The surface this binder covers, on a Roadblock/LC7 domain-containing protein from Roseobacteraceae, is an exposed strand edge flanked by largely nonpolar stretches of helix and loop.

The target's sequence: MTHDDLSRFRAGIGTCELLTLVDLSTGTVLMSDSDVHFGQERLDHLCDLARSVFTGDLAATGTAILAGPTGSRVFVQSPDDATEVLCGLFGPAADLGAACAAGAALFHRDRVA

The starting design, an 85-residue minibinder: SNKEVLIAFKKPKKPDEKKKETIRLKFTLKDGTVINVTLTFPIAKDAPKPKDKDVDITLDPDDPSKKVKVDVGGTTLTIPAHLIN

Predicted structure:
């Protein structure tokens, strides 16, 4: 997965305000793409949310959507490394199912020749 | 007061890249909050086309024993009863 992959994702899904790959084990951002600068506090909060959605009853799902009236967050866990999570921030009216599928495809491309 | 719906996704084992469905979910919470979600996803190769593309779901966050499942073309959506604030 490269930064160009993130950029192409966001071009194809125009309501994506931020796409970031995080490492849950260290709490760090591995890479990100956005038009507007996101401060470290916002990125840290997103990483904390990614940890919380994949715990308890939801630990085995691998893909989660946190949908609200003003916008949504999408979390796609790597199938090969549960500590790697792709996090997307979307405005209202985004097609979140398409976002999840596109996000999963970014992990899958490196595995299939 | 601030309410968000958590949706867990399970795609079909053998999705057909050319068979996609768009559904609209309307969540109505006990306090009257409405959350609208649009989903487009691939469906299973042998799945029939769903007739209903608009799904209304009423959630009660005070009853954590009731999970809601929606199956559309082999894709299963699971919505836990509790909400993340």
């Amino acid at each position: 997965m490269t930064h160009d992959d993130l950029s192409r994702f966001r071009a194809g899904i125009g309501t994506c305000e931020l796409l970031t790959l995080v490492d849950l084990s260290t709490g760090t951002v591995l890479m990100s793409d956005s038009d507007v600068h996101f401060g470290q506090e916002r990125l840290d909060h997103l990483c904390d949310l990614a940890r919380s959605v994949f715990t308890g009853d939801l630990a085995a799902t691998g893909t989660a959507i946190l949908a609200g009236p003003t916008g949504s967050r999408v979390f796609v866990q790597s199938p090969d490394d549960a500590t790697e999570v792709l996090c997307g921030l979307f405005g209202p009216a985004a097609d979140l199912g398409a976002a999840c599928a596109a996000g999963a495809a970014l992990f899958h491309r490196d595995r299939v020749a | 007061s601030n309410k968000e719906v958590l949706i867990a996704f399970k795609k079909p084992k053998k999705p057909d890249e050319k068979k996609k469905e768009t559904i609209r979910l309307k969540f109505t919470l006990k306090d009257g909050t409405v959350i609208n979600v649009t989903l487009t996803f691939p469906i299973a190769k042998d799945a029939p086309k769903p007739k209903d593309k608009d799904v209304d779901i009423t959630l009660d966050p005070d009853d954590p024993s009731k999970k809601v499942k929606v199956d559309v073309g082999g894709t299963t959506l699971t919505i836990p009863a509790h909400l993340i604030n």

The binder's first strand pairs with that edge: its Val5, Ile7 and Phe9 form backbone hydrogen bonds with target Ala67, Ile65 and Thr63, respectively. Its third strand runs past target Asp95 to Ala98. All structures and binding effects here are model predictions, and experiments might show something different. Each mutant is made from the best design so far, the incumbent, and compared with it.

What happens with arginine in place of Ile7, whose backbone pairs with target Ile65?

Prediction: The modelled interaction gets much weaker, and the binder can no longer be placed reliably. A likely reason is that a long, charged side chain is costly to bury beside a nonpolar strand.

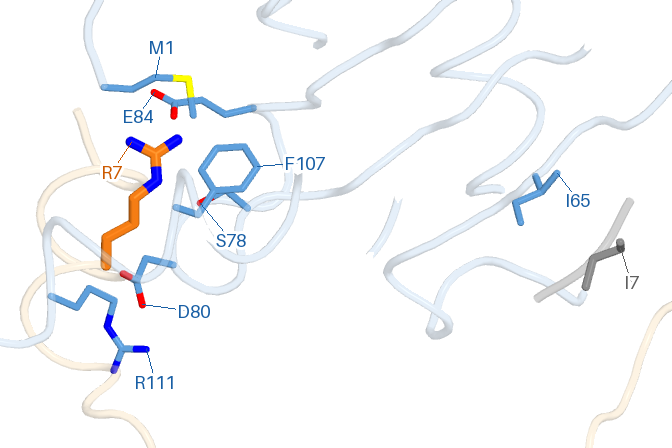
Arginine (orange) in place of Ile7 (gray), laid onto the incumbent's pose, with target residues in blue, including Ile65, Phe107 and Arg111. Throughout, dashed lines are the polar contacts of just the one model drawn; the discussion ignores those that don't recur across predictions.

Val5 pairs with the backbone of target Ala67. How does phenylalanine fare in its place?

Prediction: Computed binding goes down, leaving the arrangement of the complex uncertain. The ring may be too bulky for a site that accommodates a compact, strand-favoring valine.

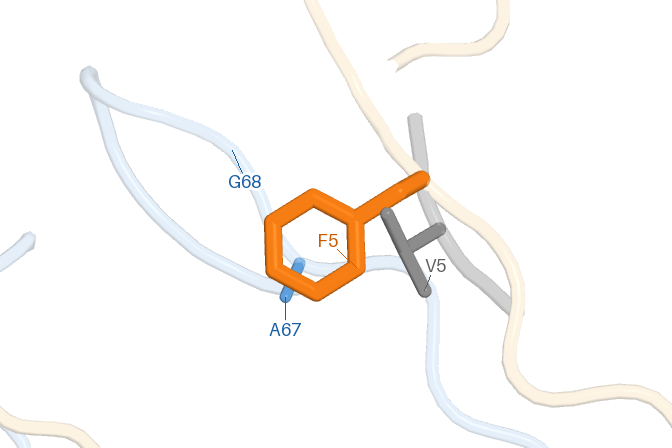
Phenylalanine in place of Val5, near target Ala67 and Gly68.

What about asparagine in place of Lys3, a loop residue that grazes target Pro69?

Prediction: This substitution is predicted to improve binding, and the mutant becomes the incumbent. Asn3 brushes target Ala67, Gly68 and Pro69, contacts too light to explain the gain.

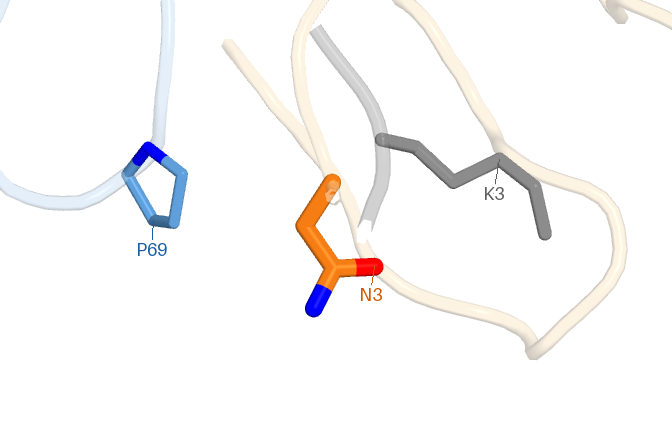
Asparagine in place of Lys3, beside target Pro69.

Lys10, in the loop after the first strand, rests against target Thr61. What does asparagine do there?

Prediction: It is computed to be unfavorable. Asn10 only skims target Ala60 to Gly62, and binder Glu4 leaves target Leu66, although binder Phe9 gains a backbone hydrogen bond to target Gly62. The shorter side chain probably covers Thr61 less well.

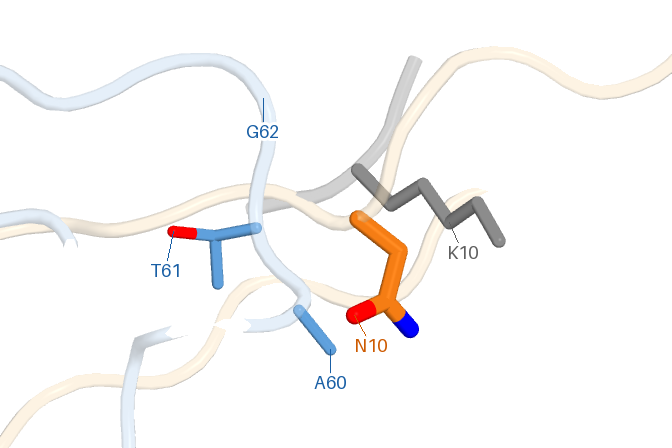
Asparagine in place of Lys10, with target Ala60, Thr61 and Gly62.

Suppose we put leucine in place of Ile7, the backbone partner of target Ile65. What follows?

Prediction: Computed binding is about the same, so the incumbent stays. The backbone bond survives, while binder Glu4 loses touch with target Leu66. Set beside arginine, this suggests that nonpolar character matters more here than exact branching.

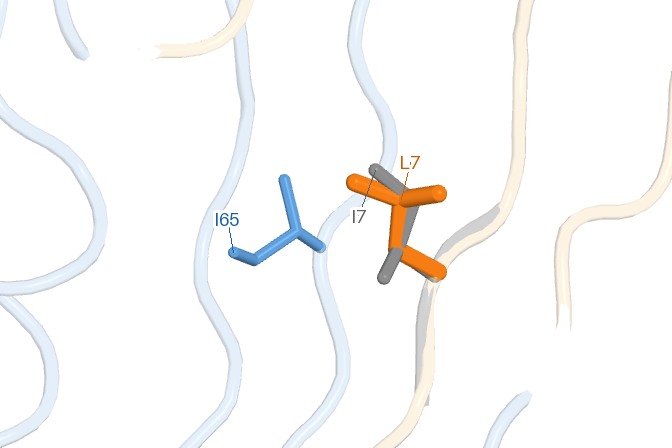
Leucine in place of Ile7, beside target Ile65.

What if lysine returns in place of Asn3, which brushes target Ala67 to Pro69, while threonine replaces Val72, which has no lasting target contact?

Prediction: The pair is predicted to weaken binding. Lys3 makes the same light contacts and Thr72 makes none; binder Lys11 gains target Ala104, and binder Glu4 loses target Leu66. Undoing the earlier gain plausibly contributes, but the threonine's share is unknown.

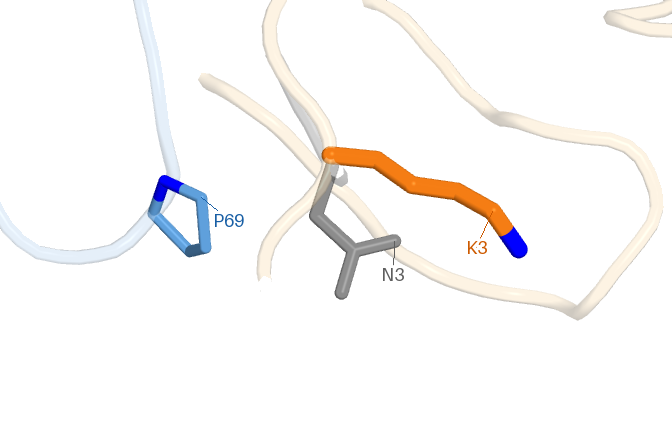
Lysine in place of Asn3, near target Pro69.

Phe9 bonds to the backbone of target Thr63 and lies against Thr63, Ile65 and Cys100, while binder Phe41 just reaches target Gly97. What comes of histidine in place of Phe9 and tyrosine in place of Phe41?

Prediction: Computed binding goes down sharply. His9 still meets Thr63 but loses the backbone bond and the other contacts, Tyr41 has no steady partner, and binder Ala8 and Lys10 slip off target Thr61. Losing a nonpolar ring at position 9 is a plausible cause, though neither substitution is tested alone.

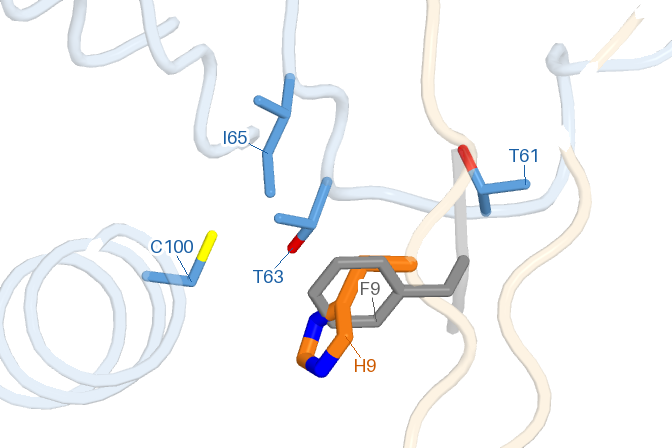
Histidine in place of Phe9, among target Thr61, Thr63, Ile65 and Cys100.

How about lysine in place of Ile7, paired with target Ile65, together with glutamate in place of Lys10, which leans on target Thr61?

Prediction: The modelled interaction gets far weaker. The binder sits differently, and neither new residue keeps hold of the target. As with arginine, a charge at position 7 may disrupt strand pairing, and the glutamate may add to the loss.

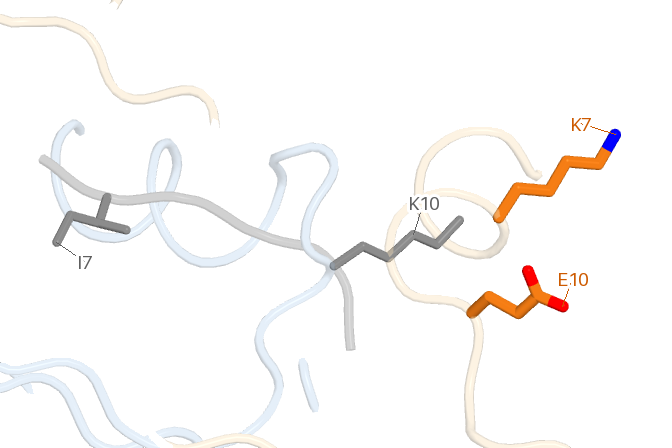
Lysine in place of Ile7 and glutamate in place of Lys10, with the old binder laid onto the mutant's pose and no target residue near enough to draw.

Lys10 contacts target Thr61, and binder Lys67 forms a salt bridge with target Asp57. What do you expect from arginine in place of Lys10 and alanine in place of Lys67?

Prediction: Computed binding hardly moves, and neither substitution is kept. Arg10 holds Thr61 and adds a hydrogen bond to the backbone of target Ala60, while the salt bridge disappears. A gain and a loss may cancel, or both may be small.

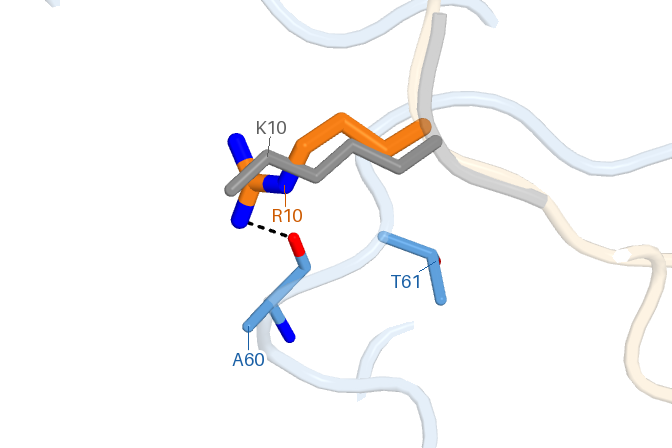
Arginine in place of Lys10, with target Ala60 and Thr61.

And glutamate alone in place of Lys10, next to target Thr61?

Prediction: The charge reversal is predicted to impair binding. Glu10 makes no lasting target contact, which suggests that this spot suits the long, positively charged side chains of lysine and arginine.

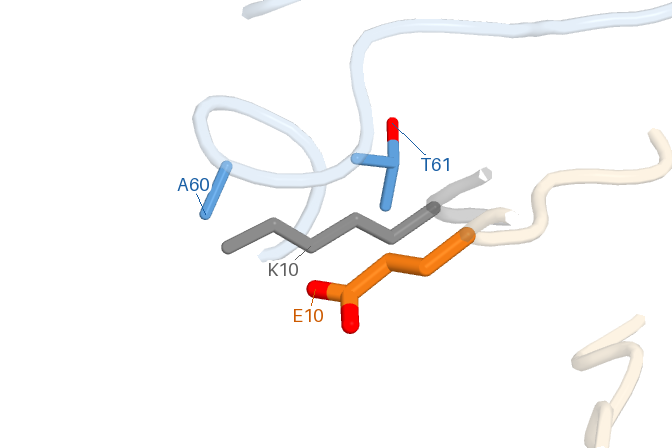
Glutamate in place of Lys10, with target Ala60 and Thr61.

Val5 pairs with target Ala67, and Phe9 covers target Thr63, Ile65 and Cys100. What happens with glutamate in place of Val5 and threonine in place of Phe9?

Prediction: Together they are computed to be highly unfavorable, and no dependable binding arrangement emerges. Stripping nonpolar surface from both ends of the pairing strand probably loosens it, though the two effects cannot be separated.

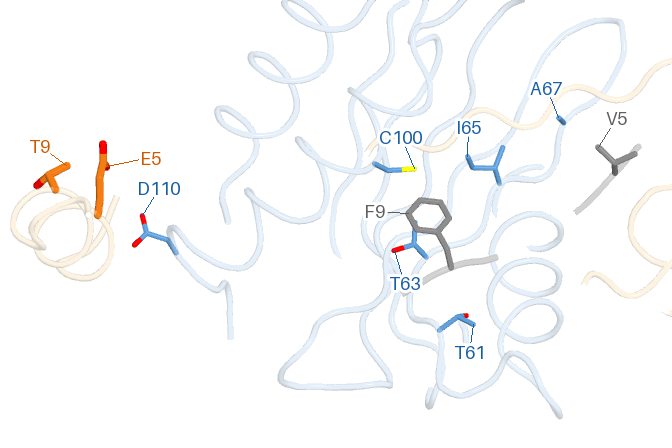
Glutamate in place of Val5 and threonine in place of Phe9, laid onto the incumbent's pose, with target residues including Thr63, Ile65, Ala67 and Cys100.

What if methionine replaces Val5, the partner of target Ala67, and valine replaces Ile35, which lies across target Ala67, Gly68 and Pro69 from the third strand?

Prediction: Computed binding goes down a long way. Met5 keeps the backbone bond, and Val35 retains Gly68 and Pro69 but loses Ala67. So small a change in contacts does not fully explain the drop; the fit around Ala67 may depend closely on shape.

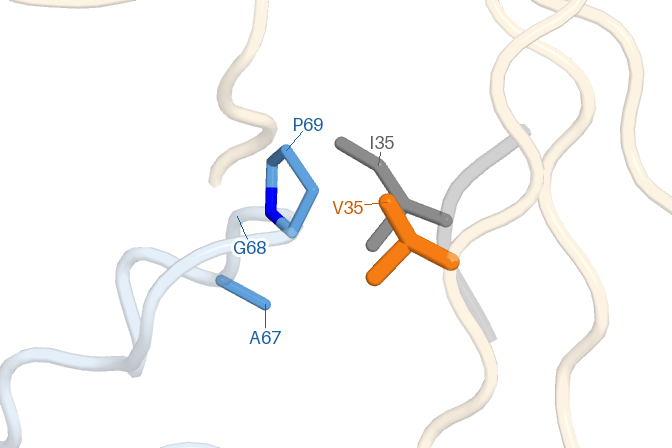
Valine in place of Ile35, with target Ala67, Gly68 and Pro69.

Ala8, on the first strand, nestles against target Leu58 and Thr61. How does glutamate do in its place?

Prediction: The modelled interaction gets weaker. Glu8 only grazes target Leu58, Ala59 and Thr63, and binder Glu4 and Lys10 lose target Leu66 and Thr61, respectively. This spot seems ill suited to a larger, charged group.

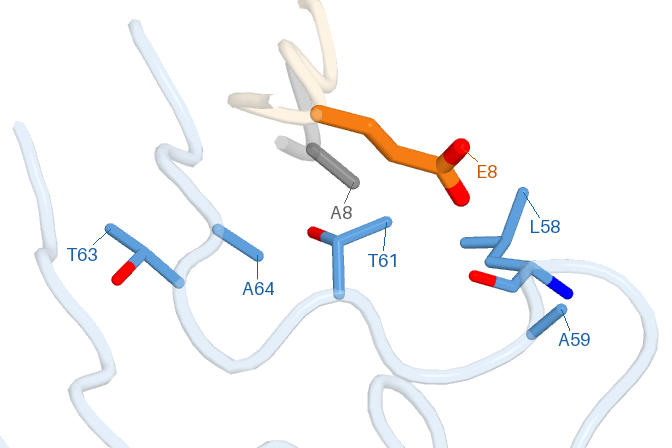
Glutamate in place of Ala8, with target residues including Leu58, Thr61 and Thr63.

What follows from valine in place of Asn3, lightly touching target Ala67 to Pro69, plus glutamate in place of Lys10, against target Thr61?

Prediction: This mutant is predicted to weaken binding. Val3 skims Gly68 and Pro69, and Glu10 scarcely reaches Thr61. Glutamate alone is already unfavorable in the model, so we learn little about valine.

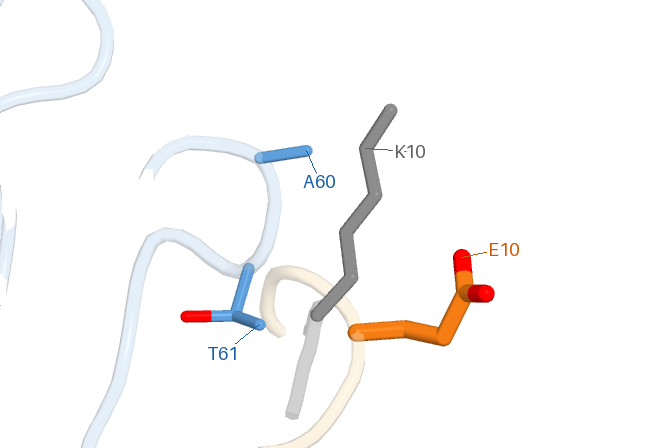
Glutamate in place of Lys10 in the double mutant, near target Ala60 and Thr61.

Leu6, on the first strand, sits among target Val53, Leu58 and Leu66, and Ile84, on the binder's sixth strand, also meets Val53. What about tyrosine in place of Leu6 and threonine in place of Ile84?

Prediction: The combination is computed to be unfavorable. Tyr6 keeps leucine's partners, adds target Ala64 and hydrogen-bonds to the Val53 backbone, but Thr84 only brushes Leu66, which binder Glu4 loses. Crowding by the ring or loss of isoleucine's nonpolar surface may outweigh the added contacts.

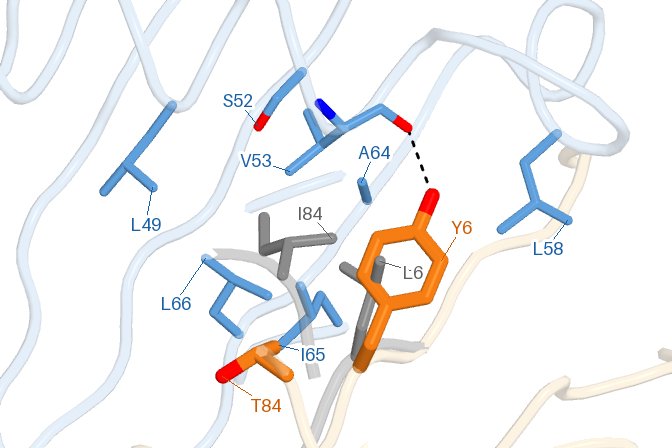
Tyrosine in place of Leu6 and threonine in place of Ile84, with target residues including Val53, Leu58, Ala64 and Leu66.

Glu4 lies against target Leu66 and Ala67 and forms a salt bridge with target Arg73, while third-strand Thr40 lightly touches target Asp95, Gly97 and Ala98. What do arginine in place of Glu4 and serine in place of Thr40 bring?

Prediction: Computed binding goes up, and both substitutions enter the incumbent. Arg4 keeps Leu66 and Ala67 despite the like charge of Arg73 nearby, and Ser40 just grazes Gly97. The contacts do not explain the gain or show which substitution supplies it, but the salt bridge appears dispensable.

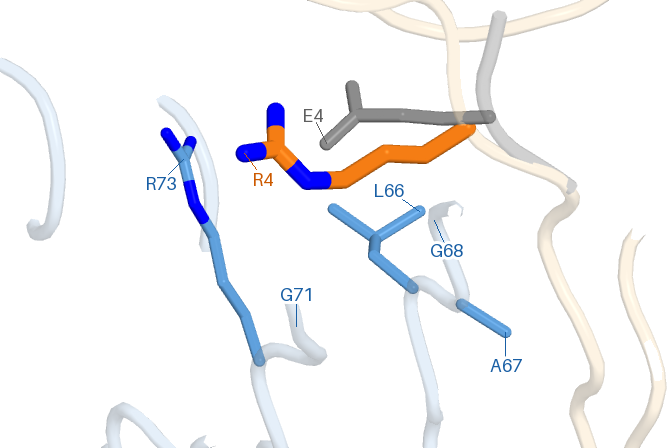
Arginine in place of Glu4, with target residues including Leu66, Ala67 and Arg73.

Lys30 sits in a loop without any steady target contact. What does serine do in its place?

Prediction: It is predicted to impair binding severely. Ser30 has no target partner either, yet binder Lys10, Leu39 and Lys67 lose target Thr61, Ile65 and Asp57, respectively. An indirect effect on the binder's shape is possible.

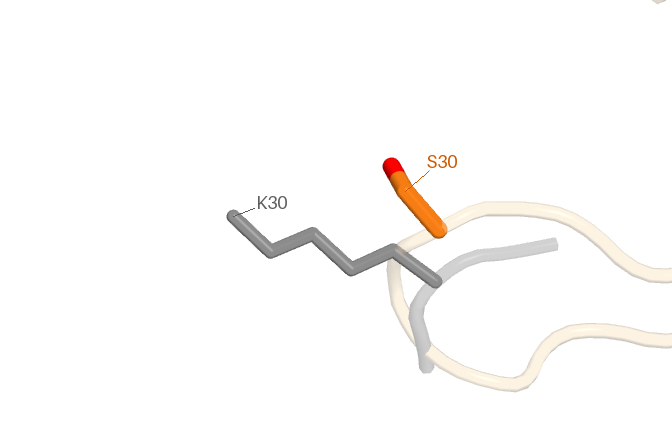
Serine in place of Lys30, with no target residue near enough to draw.

What happens with threonine in place of Lys10, against target Thr61, and tryptophan in place of the terminal Asn85, which brushes target His45 and Leu49?

Prediction: The modelled interaction gets much weaker. Trp85 settles onto target Leu49 and Leu66, and binder Ser40 gains a hydrogen bond to target Asp95. However, Thr10 loses contact, and binder Leu39 and Lys67 leave target Ile65 and Asp57. The shorter residue at position 10, a shift caused by the large ring, or both could be responsible.

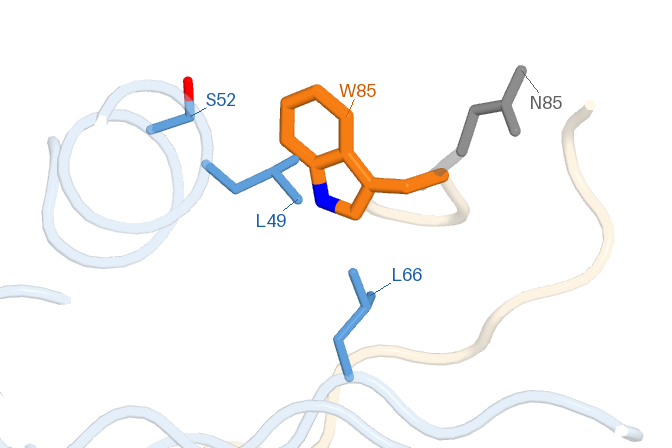
Tryptophan in place of Asn85, with target Leu49, Ser52 and Leu66.

Loop residue Lys11 skims target Thr61, Thr63 and Ala104, and Pro80, on the binder's sixth strand, grazes target Leu58. How do leucine in place of Lys11 and tyrosine in place of Pro80 fare?

Prediction: They are predicted to strengthen binding, and both are kept. Leu11 lies against target Cys100 and Ala101, and Tyr80 covers target Leu58 and Thr61. Binder Ala8 and Thr38 gain contacts, while binder Phe9, Thr33 and Leu39 give some up. Fuller nonpolar contact on either side of the paired strand is a likely reason, though neither substitution can be credited alone.

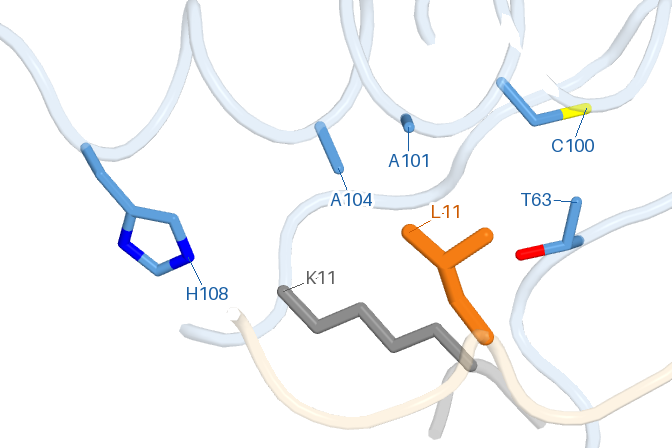
Leucine in place of Lys11, with target residues including Cys100, Ala101 and Ala104.

This mutant is the best design overall, with a confidently modelled interface and far better predicted binding than the start. It carries asparagine in place of Lys3, arginine in place of Glu4, leucine in place of Lys11, serine in place of Thr40 and tyrosine in place of Pro80.

Its sequence: SNNRVLIAFKLPKKPDEKKKETIRLKFTLKDGTVINVTLSFPIAKDAPKPKDKDVDITLDPDDPSKKVKVDVGGTTLTIYAHLIN

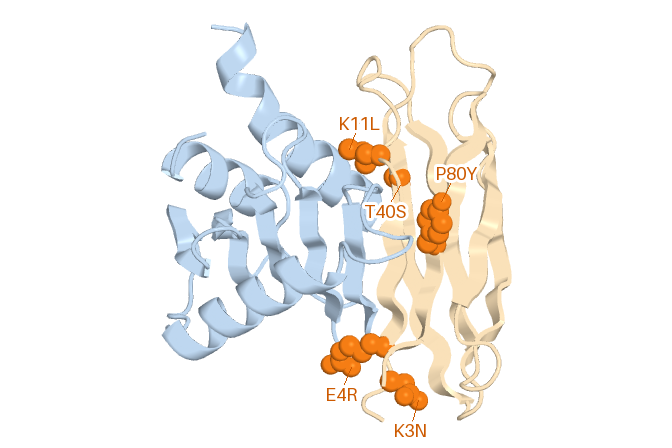
The whole final complex, with the target pale blue, the binder pale orange and side chains that differ from the start as orange spheres.

So what does this target want from a binder? The predictions favor a strand that pairs with target Thr63, Ile65 and Ala67 and carries nonpolar side chains of fitting size: valine at binder position 5, leucine at 6, isoleucine or leucine at 7, alanine at 8 and phenylalanine at 9. A long, positive residue at 10 covers target Thr61. In the final model, binder Ile35 lies over target Ala67 to Pro69, and binder Thr38 and Ser40 hydrogen-bond along target Asp95 to Ala98. Around this core, the predictions favor binder Asn3, Arg4 together with Ser40, and Leu11 together with Tyr80.

They disfavor positive charge at 7, glutamate at 8 or 10, asparagine at 10 and a bulky ring at 5. Polar replacements at 9, tyrosine at 6 and a shorter residue at 35 also look risky, though that evidence comes only from double mutants. Binder Lys30 is worth keeping even without a target contact, and an added hydrogen bond or a preserved salt bridge is no guarantee of better predicted binding.